Researcher: The target is a DUF1318 domain-containing protein from Enterobacterales. Its site is a mostly helical surface that mixes charged and hydrophobic side chains, and the binder is a nanobody. Both chains are numbered sequentially, with no antibody numbering scheme.

Target sequence: MSTLFKAGKFRTGVAALTLMVSSSAFALTLDEAKQQGLAGETFSGYIAPVESAASRDDVKKLVKEINVARSQKYSELAQGNRMKADEVAKIAGQKLVTRAAKGEYVLGINGQWLKK

Starting nanobody: EVQLVESGGGVVQPGRSLRLSCAASGFTEEVLASHWVRQAPGKGLEWIGNIELLGTTNYNPSLKSLVTISRDDSTNTLYLQMNSLRAEDTAIYYCARIGLYIDDNEEEMHLDISWGKGTLVTVSS

In silico complex, binder last:
Amino acid sequence: MSTLFKAGKFRTGVAALTLMVSSSAFALTLDEAKQQGLAGETFSGYIAPVESAASRDDVKKLVKEINVARSQKYSELAQGNRMKADEVAKIAGQKLVTRAAKGEYVLGINGQWLKK
Amino acid sequence: EVQLVESGGGVVQPGRSLRLSCAASGFTEEVLASHWVRQAPGKGLEWIGNIELLGTTNYNPSLKSLVTISRDDSTNTLYLQMNSLRAEDTAIYYCARIGLYIDDNEEEMHLDISWGKGTLVTVSS
């Protein structure tokens, strides 16, 4: 016997609070990508996707956005300091590779990924 | 803490050569452009030259024939070779090194310039 014919008010006395799945927070961050082994620092001063993640659209977008911002910053720092932007970038790359946290990937000078 | 210590100054006769050293500590993680600058008595700072990250050297055109800048990365030491010294080369000689600061959250970057205290060179008969 279907109970759908009962003339009930839709005023359920207790609304179950369904945990909403957020639909808004999907931008991959650099910290997340490094922690998950999706991208890493290189000696050039730019990040690169780790091989296994290189085809992911979110990784490609992140890498592009980060590297555009870094290129602009390196050019700013080079201006007025008798340096070229690629030299600033290489200085930054050496520092960022060296301080990468345990478990993060970095791209070695030989072109091979190394987990810290 | 970054420290730069120049050495090798002193009294030297005209026509002689002198090599100055600049020993750096606290810079071991940072690769920099490095400069030599001098200040003669009663004058402003005069740039002598630099050595860039990849080893390219650049010189003040008025001094180019008299000076050579080099470095030894294994000892983290910058050198200035000066030849055919003249009385007008009497000055305090400073090294300066450029470091890159990147904050722990990755996104603030700026250049830090560190100066040594200088070493006096007196060219006198």

Modeller: All structures and outcomes here are computed, so they are plausible predictions that no measurement has confirmed. At the start, the binder's CDR3 lays Leu100, Ile102, Met109 and Leu111 against the target's helices. CDR1 and CDR2 add contacts, and framework Trp47 rests on the target's loop residue Arg82.

Researcher: The first trial pairs L54Y in CDR2 with I98V in CDR3. What happens?

Modeller: The variant is expected to bind about as well as the start, which remains the running best. Leu54 only grazes target Lys90, whereas tyrosine lies against Glu87. Ile98 skims target Asn81 and Met83, and valine keeps just the first of these. CDR1 gains contacts too, without any net benefit.

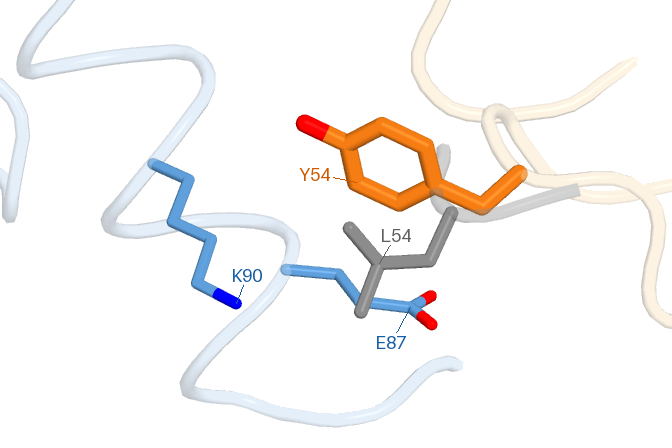
L54Y near target Glu87 and Lys90, with the old side chain in gray, the new one in orange and target residues in blue. Here and below, any dashes link polar atoms that lie close in one sampled model; the description keeps to bonds found in a majority of the models.

Researcher: What about L53N in CDR2, with I98E and E106Q in CDR3?

Modeller: That is expected to be a weaker binder. Beforehand, Leu53 sits against target Ile91, while Ile98 and Glu106 make only glancing contacts. The variant has no reliable placement, so its contacts are unknown. Making two hydrophobic side chains polar may be the cost, but no mutation is isolated.

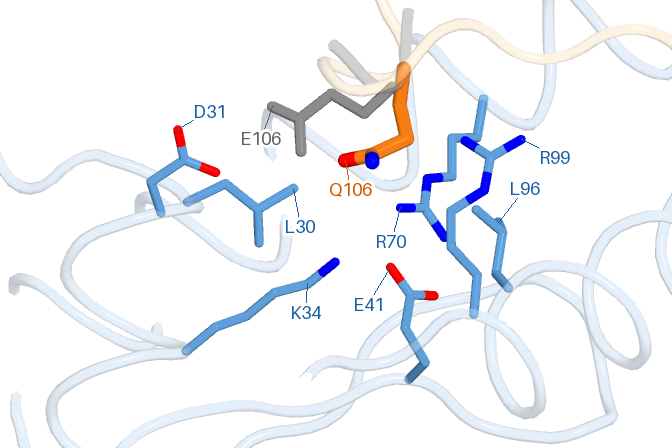
E106Q among target Leu30, Asp31, Lys34, Glu41, Arg70, Leu96 and Arg99.

Researcher: And I98M with I102Y, both in CDR3?

Modeller: Again a weaker binder is expected. Ile102 nestles among target Ala92, Lys95, Leu96 and Arg99, and its backbone hydrogen-bonds to Arg99. Tyrosine may fit that space poorly, though the new pose is uncertain and Met98 could contribute.

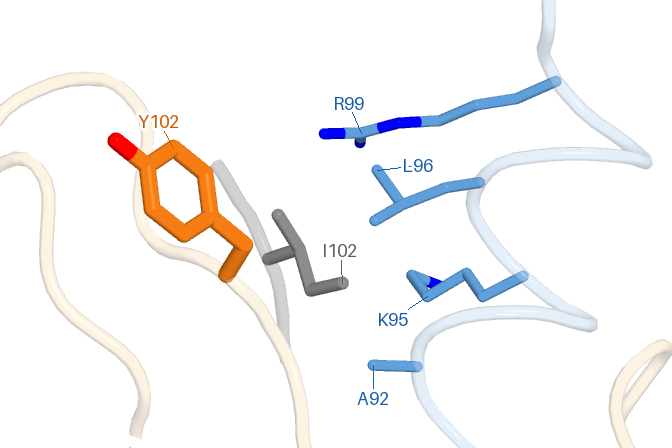
I102Y laid onto the earlier design's pose, with target Ala92, Lys95, Leu96 and Arg99.

Researcher: How do L32M in CDR1 and N50Y in CDR2 fare?

Modeller: Predicted binding is essentially unchanged, so neither is kept. Leu32 and Asn50 lightly touch target Ile91 and Arg82, respectively; their replacements settle against Gln94 and Glu87. The binder's Glu52 also loses its like-charge approach to target Glu87. The contacts don't explain why this brings no gain.

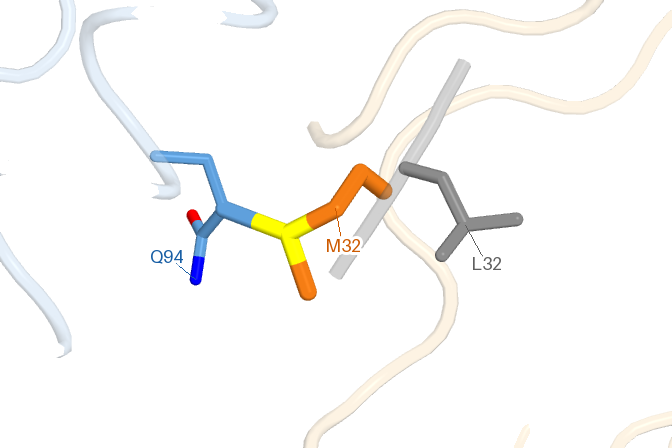
L32M beside target Gln94, with the old binder laid onto the new pose.

Researcher: What does N50W do together with L111Y in CDR3?

Modeller: The pair is expected to give a weaker binder. Leu111 originally rests on target Leu77 and Asn81, and Asn50 is near the adjacent Arg82. Two large aromatic rings might crowd this stretch, but there is no dependable pose to confirm it.

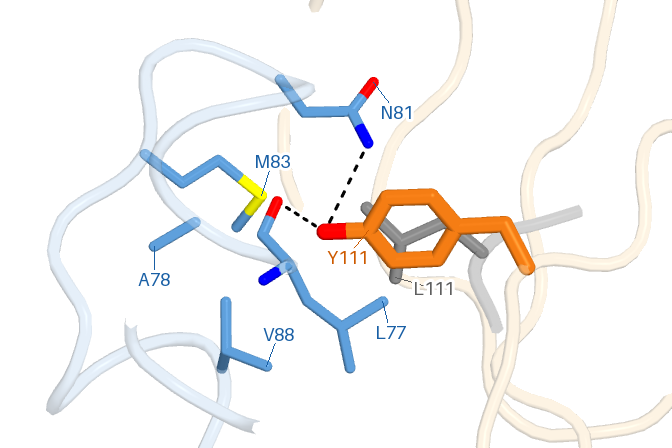
L111Y with target Leu77, Ala78, Asn81, Met83 and Val88.

Researcher: Suppose L32M comes with I102Q instead.

Modeller: This too is expected to be a weaker binder, and its placement is unresolved. Met32 is tolerated alongside Tyr50, so suspicion falls on Gln102, which puts a polar amide where isoleucine covers target Ala92 and Leu96. That remains an inference.

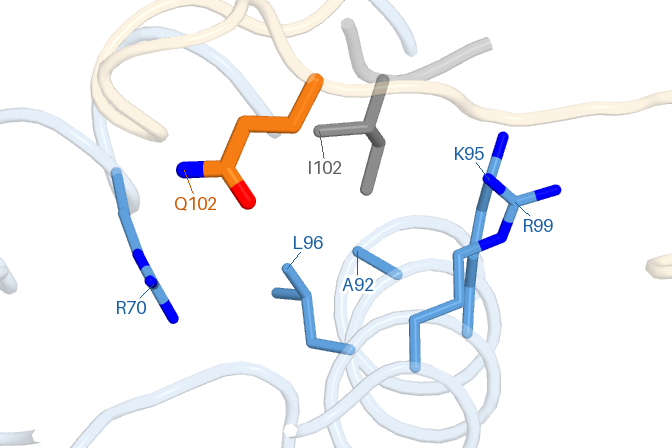
I102Q with target Arg70, Ala92, Lys95, Leu96 and Arg99.

Researcher: Next is L54Y with M109F in CDR3.

Modeller: A stronger binder is expected, and it becomes the running best. Tyr54 now hydrogen-bonds to target Gln94. Phe109 loses methionine's backbone hydrogen bond to target Lys73 but still lies against Lys73 and Tyr74, where a flat ring may suit the lysine's hydrocarbon stem and the aromatic neighbour. Binder Leu32 also gains contact with target Val88. Neither mutation can take sole credit.

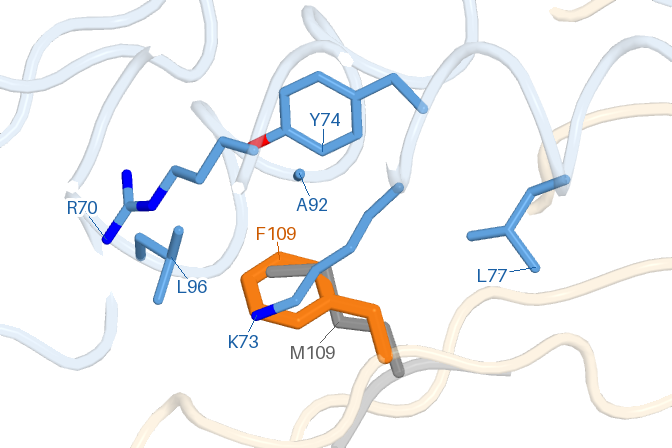
M109F among target Arg70, Lys73, Tyr74, Leu77, Ala92 and Leu96.

Researcher: On that design, what follows from N50V, I102Q and E106Y?

Modeller: The result is expected to be a much weaker binder, with no trustworthy pose. Glutamine again replaces the well-packed Ile102. Tyr106 also removes the charge that bridges to target Lys34, although that charge sits close to the target's acidic Glu41. The share due to each mutation, Val50 included, is unknown.

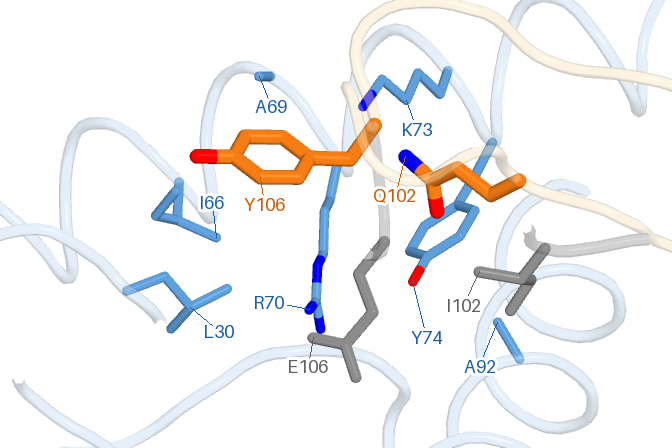
I102Q and E106Y laid onto the earlier design's pose, with target Leu30, Ile66, Ala69, Arg70, Lys73, Tyr74 and Ala92.

Researcher: How about E52I in CDR2, plus N105S and E106G in CDR3?

Modeller: Together they are expected to make a stronger binder, and all three are carried forward. Glu52 sits near target Glu87, whereas Ile52 leans on Met83. Gly106 gives up the salt bridge to target Lys34 and contact with Leu96, but escapes Glu41 and forms a backbone hydrogen bond to Arg70. Ser105 brushes the target around Asp31 and Lys34, where asparagine has no lasting contact.

Elsewhere, binder Glu107 reaches target Ile66 and binder Phe109 reaches Arg70, while some contacts lapse, including Tyr54's bond to target Gln94. Relief of charge repulsion is a plausible reason for the gain, perhaps helped by glycine's flexibility.

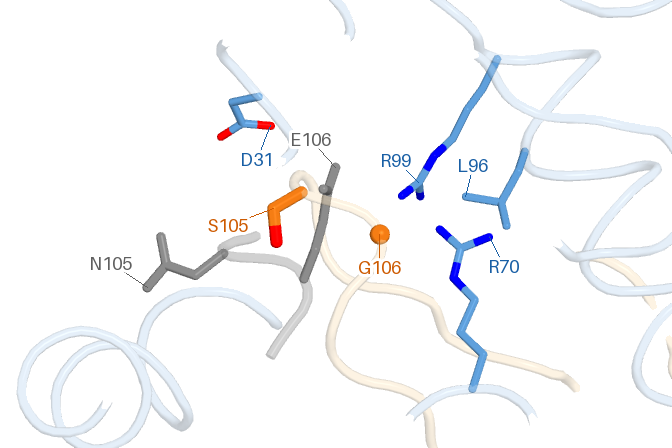
E106G and N105S near target Asp31, Arg70, Leu96 and Arg99, with the old binder laid onto the new pose.

Researcher: What does N58R in CDR2 do alone?

Modeller: It is expected to yield a much stronger binder, the new running best. Asn58 hardly reaches target Arg82, but the longer, positive arginine forms a salt bridge with Glu87, despite the target's Lys84 nearby. Binder His35 gains a hydrogen bond to target Asn81, and binder Phe109 leaves Leu96. The credit belongs to this one mutation, probably through the new charge pair.

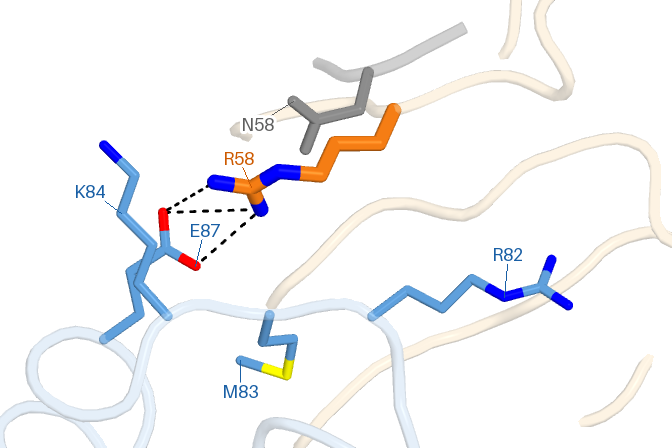
N58R with target Arg82, Met83, Lys84 and Glu87.

Researcher: And L100T alone, in CDR3?

Modeller: Here the expectation is a much weaker binder. Leu100 presses on target Ala92, while the shorter, polar threonine merely grazes Lys95. The pose shifts, with binder Phe109 trading target Arg70 for Leu77. This suggests that leucine's hydrophobic reach helps seat the whole loop.

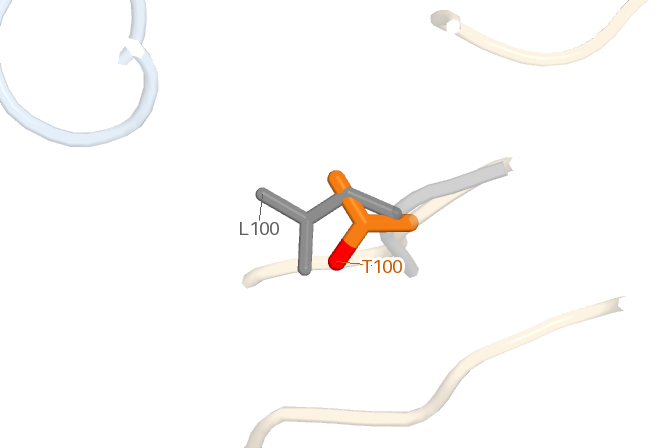
L100T with the old binder laid onto the new pose and no target residue close enough to draw.

Researcher: What comes of V31P in CDR1 with Y54L, which restores the starting leucine?

Modeller: This variant is expected to be a stronger binder and takes over as the running best. Leu54 gives up tyrosine's hydrogen bond to the backbone of target Lys90, but keeps contact with Lys90 and Ile91 and adds Glu87. Val31 skims target Ile91, while proline has no stable contact. Binder Glu30 gains a backbone hydrogen bond to target Lys95, which binder Leu100 now also touches. Proline may shape CDR1, but the two effects can't be separated.

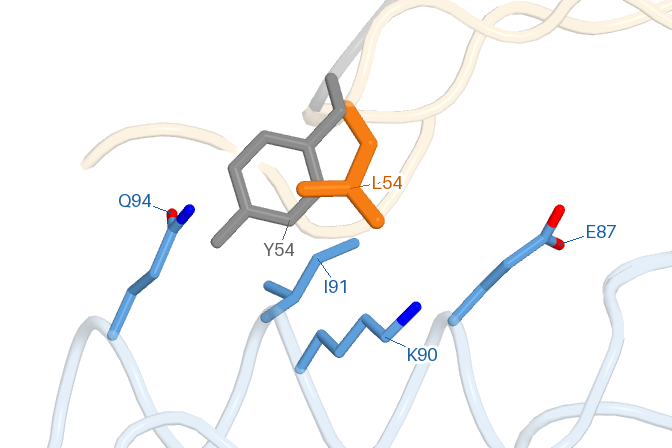
Y54L with target Glu87, Lys90, Ile91 and Gln94.

Researcher: Consider E29F in CDR1 together with R58Y and F109M.

Modeller: A much weaker binder is expected. Glu29 forms a salt bridge with target Lys95, whereas phenylalanine finds no steady partner. Tyr58 touches target Met83 and hydrogen-bonds to Glu87, but cannot pair charges as arginine does. Met109 keeps the ring's neighbours, target Arg70, Lys73 and Tyr74. The lost salt bridges are the likeliest cause, though neither is isolated here.

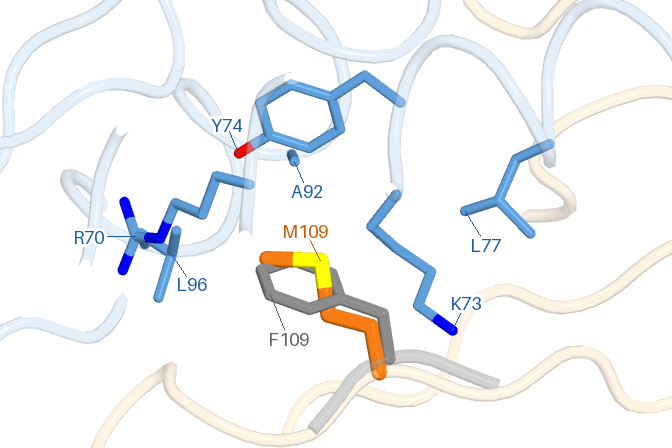
F109M among target Arg70, Lys73, Tyr74, Leu77, Ala92 and Leu96.

Researcher: What about L100V with S105D?

Modeller: That combination is expected to be a weaker binder. Val100 keeps target Lys95 but loses Ala92, as threonine does. Asp105 retains serine's backbone hydrogen bond to target Lys34, yet brings a negative charge near Asp31. Shorter reach, repulsion or both could be responsible.

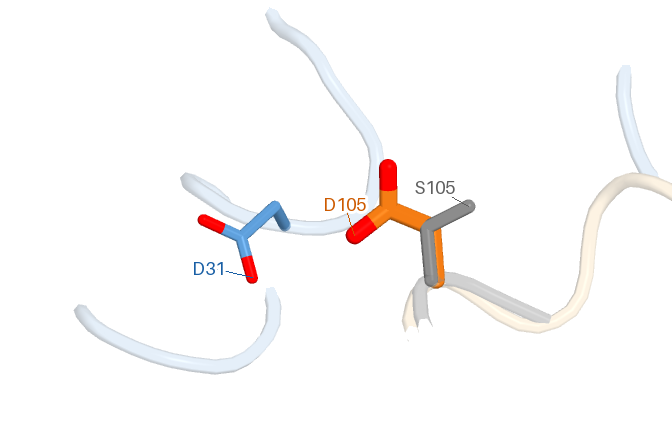
S105D beside target Asp31.

Researcher: Does D104S in CDR3 change anything?

Modeller: It is expected to be a comparable binder, so the running best stands. Both residues hydrogen-bond to target Arg99 through their backbone, which probably explains why the swap matters little.

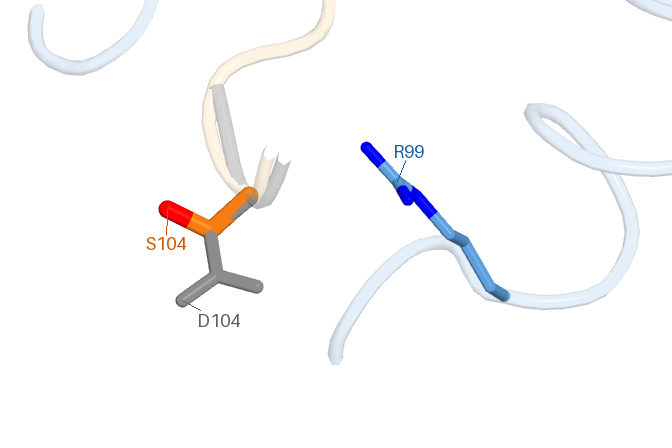
D104S beside target Arg99.

Researcher: And E30D in CDR1?

Modeller: Expected binding stays about level, and the mutation is not kept. The shorter acid preserves both the charge and the backbone hydrogen bond to target Lys95.

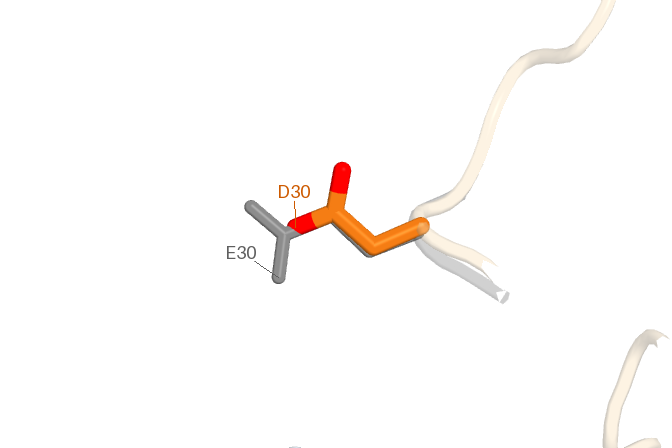
E30D, with no target residue close enough to draw.

Researcher: Which design comes out best overall?

Modeller: The one from the V31P and Y54L trial. It differs from the start by V31P, E52I, N58R, N105S, E106G and M109F. It is expected to be a much stronger binder than the start, and its interface is modelled with confidence.

Final sequence: EVQLVESGGGVVQPGRSLRLSCAASGFTEEPLASHWVRQAPGKGLEWIGNIILLGTTRYNPSLKSLVTISRDDSTNTLYLQMNSLRAEDTAIYYCARIGLYIDDSGEEFHLDISWGKGTLVTVSS

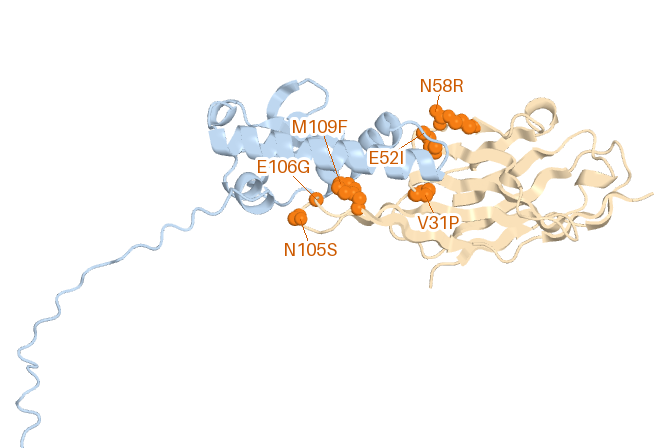
The whole final complex, with the target in pale blue, the binder in pale orange and side chains that differ from the start as orange spheres.

Researcher: So what does this target want from a binder?

Modeller: The predictions most clearly favor arginine at binder position 58, facing target Glu87, and leucine at 100, long enough to reach target Ala92. Each is supported by a single mutation.

From combined mutations, they favor aliphatic side chains at binder positions 52 to 54, over target Met83 and Ile91, along with Ile102 by target Leu96, Phe109 on target Lys73 and Tyr74, and Leu111 on target Leu77. They also favor an acid at binder position 29 for target Lys95, and small, neutral residues at 105 and 106. Positions 30 and 104 make contact through their backbones and tolerate the swaps tried.

They argue against shortening Leu100, putting glutamine or tyrosine at 102, placing bulky aromatics at both 50 and 111, and giving up the salt bridges at 29 and 58. Although the site is rich in lysine and arginine, they favor keeping binder acids away from the target's Asp31, Glu41 and Glu87.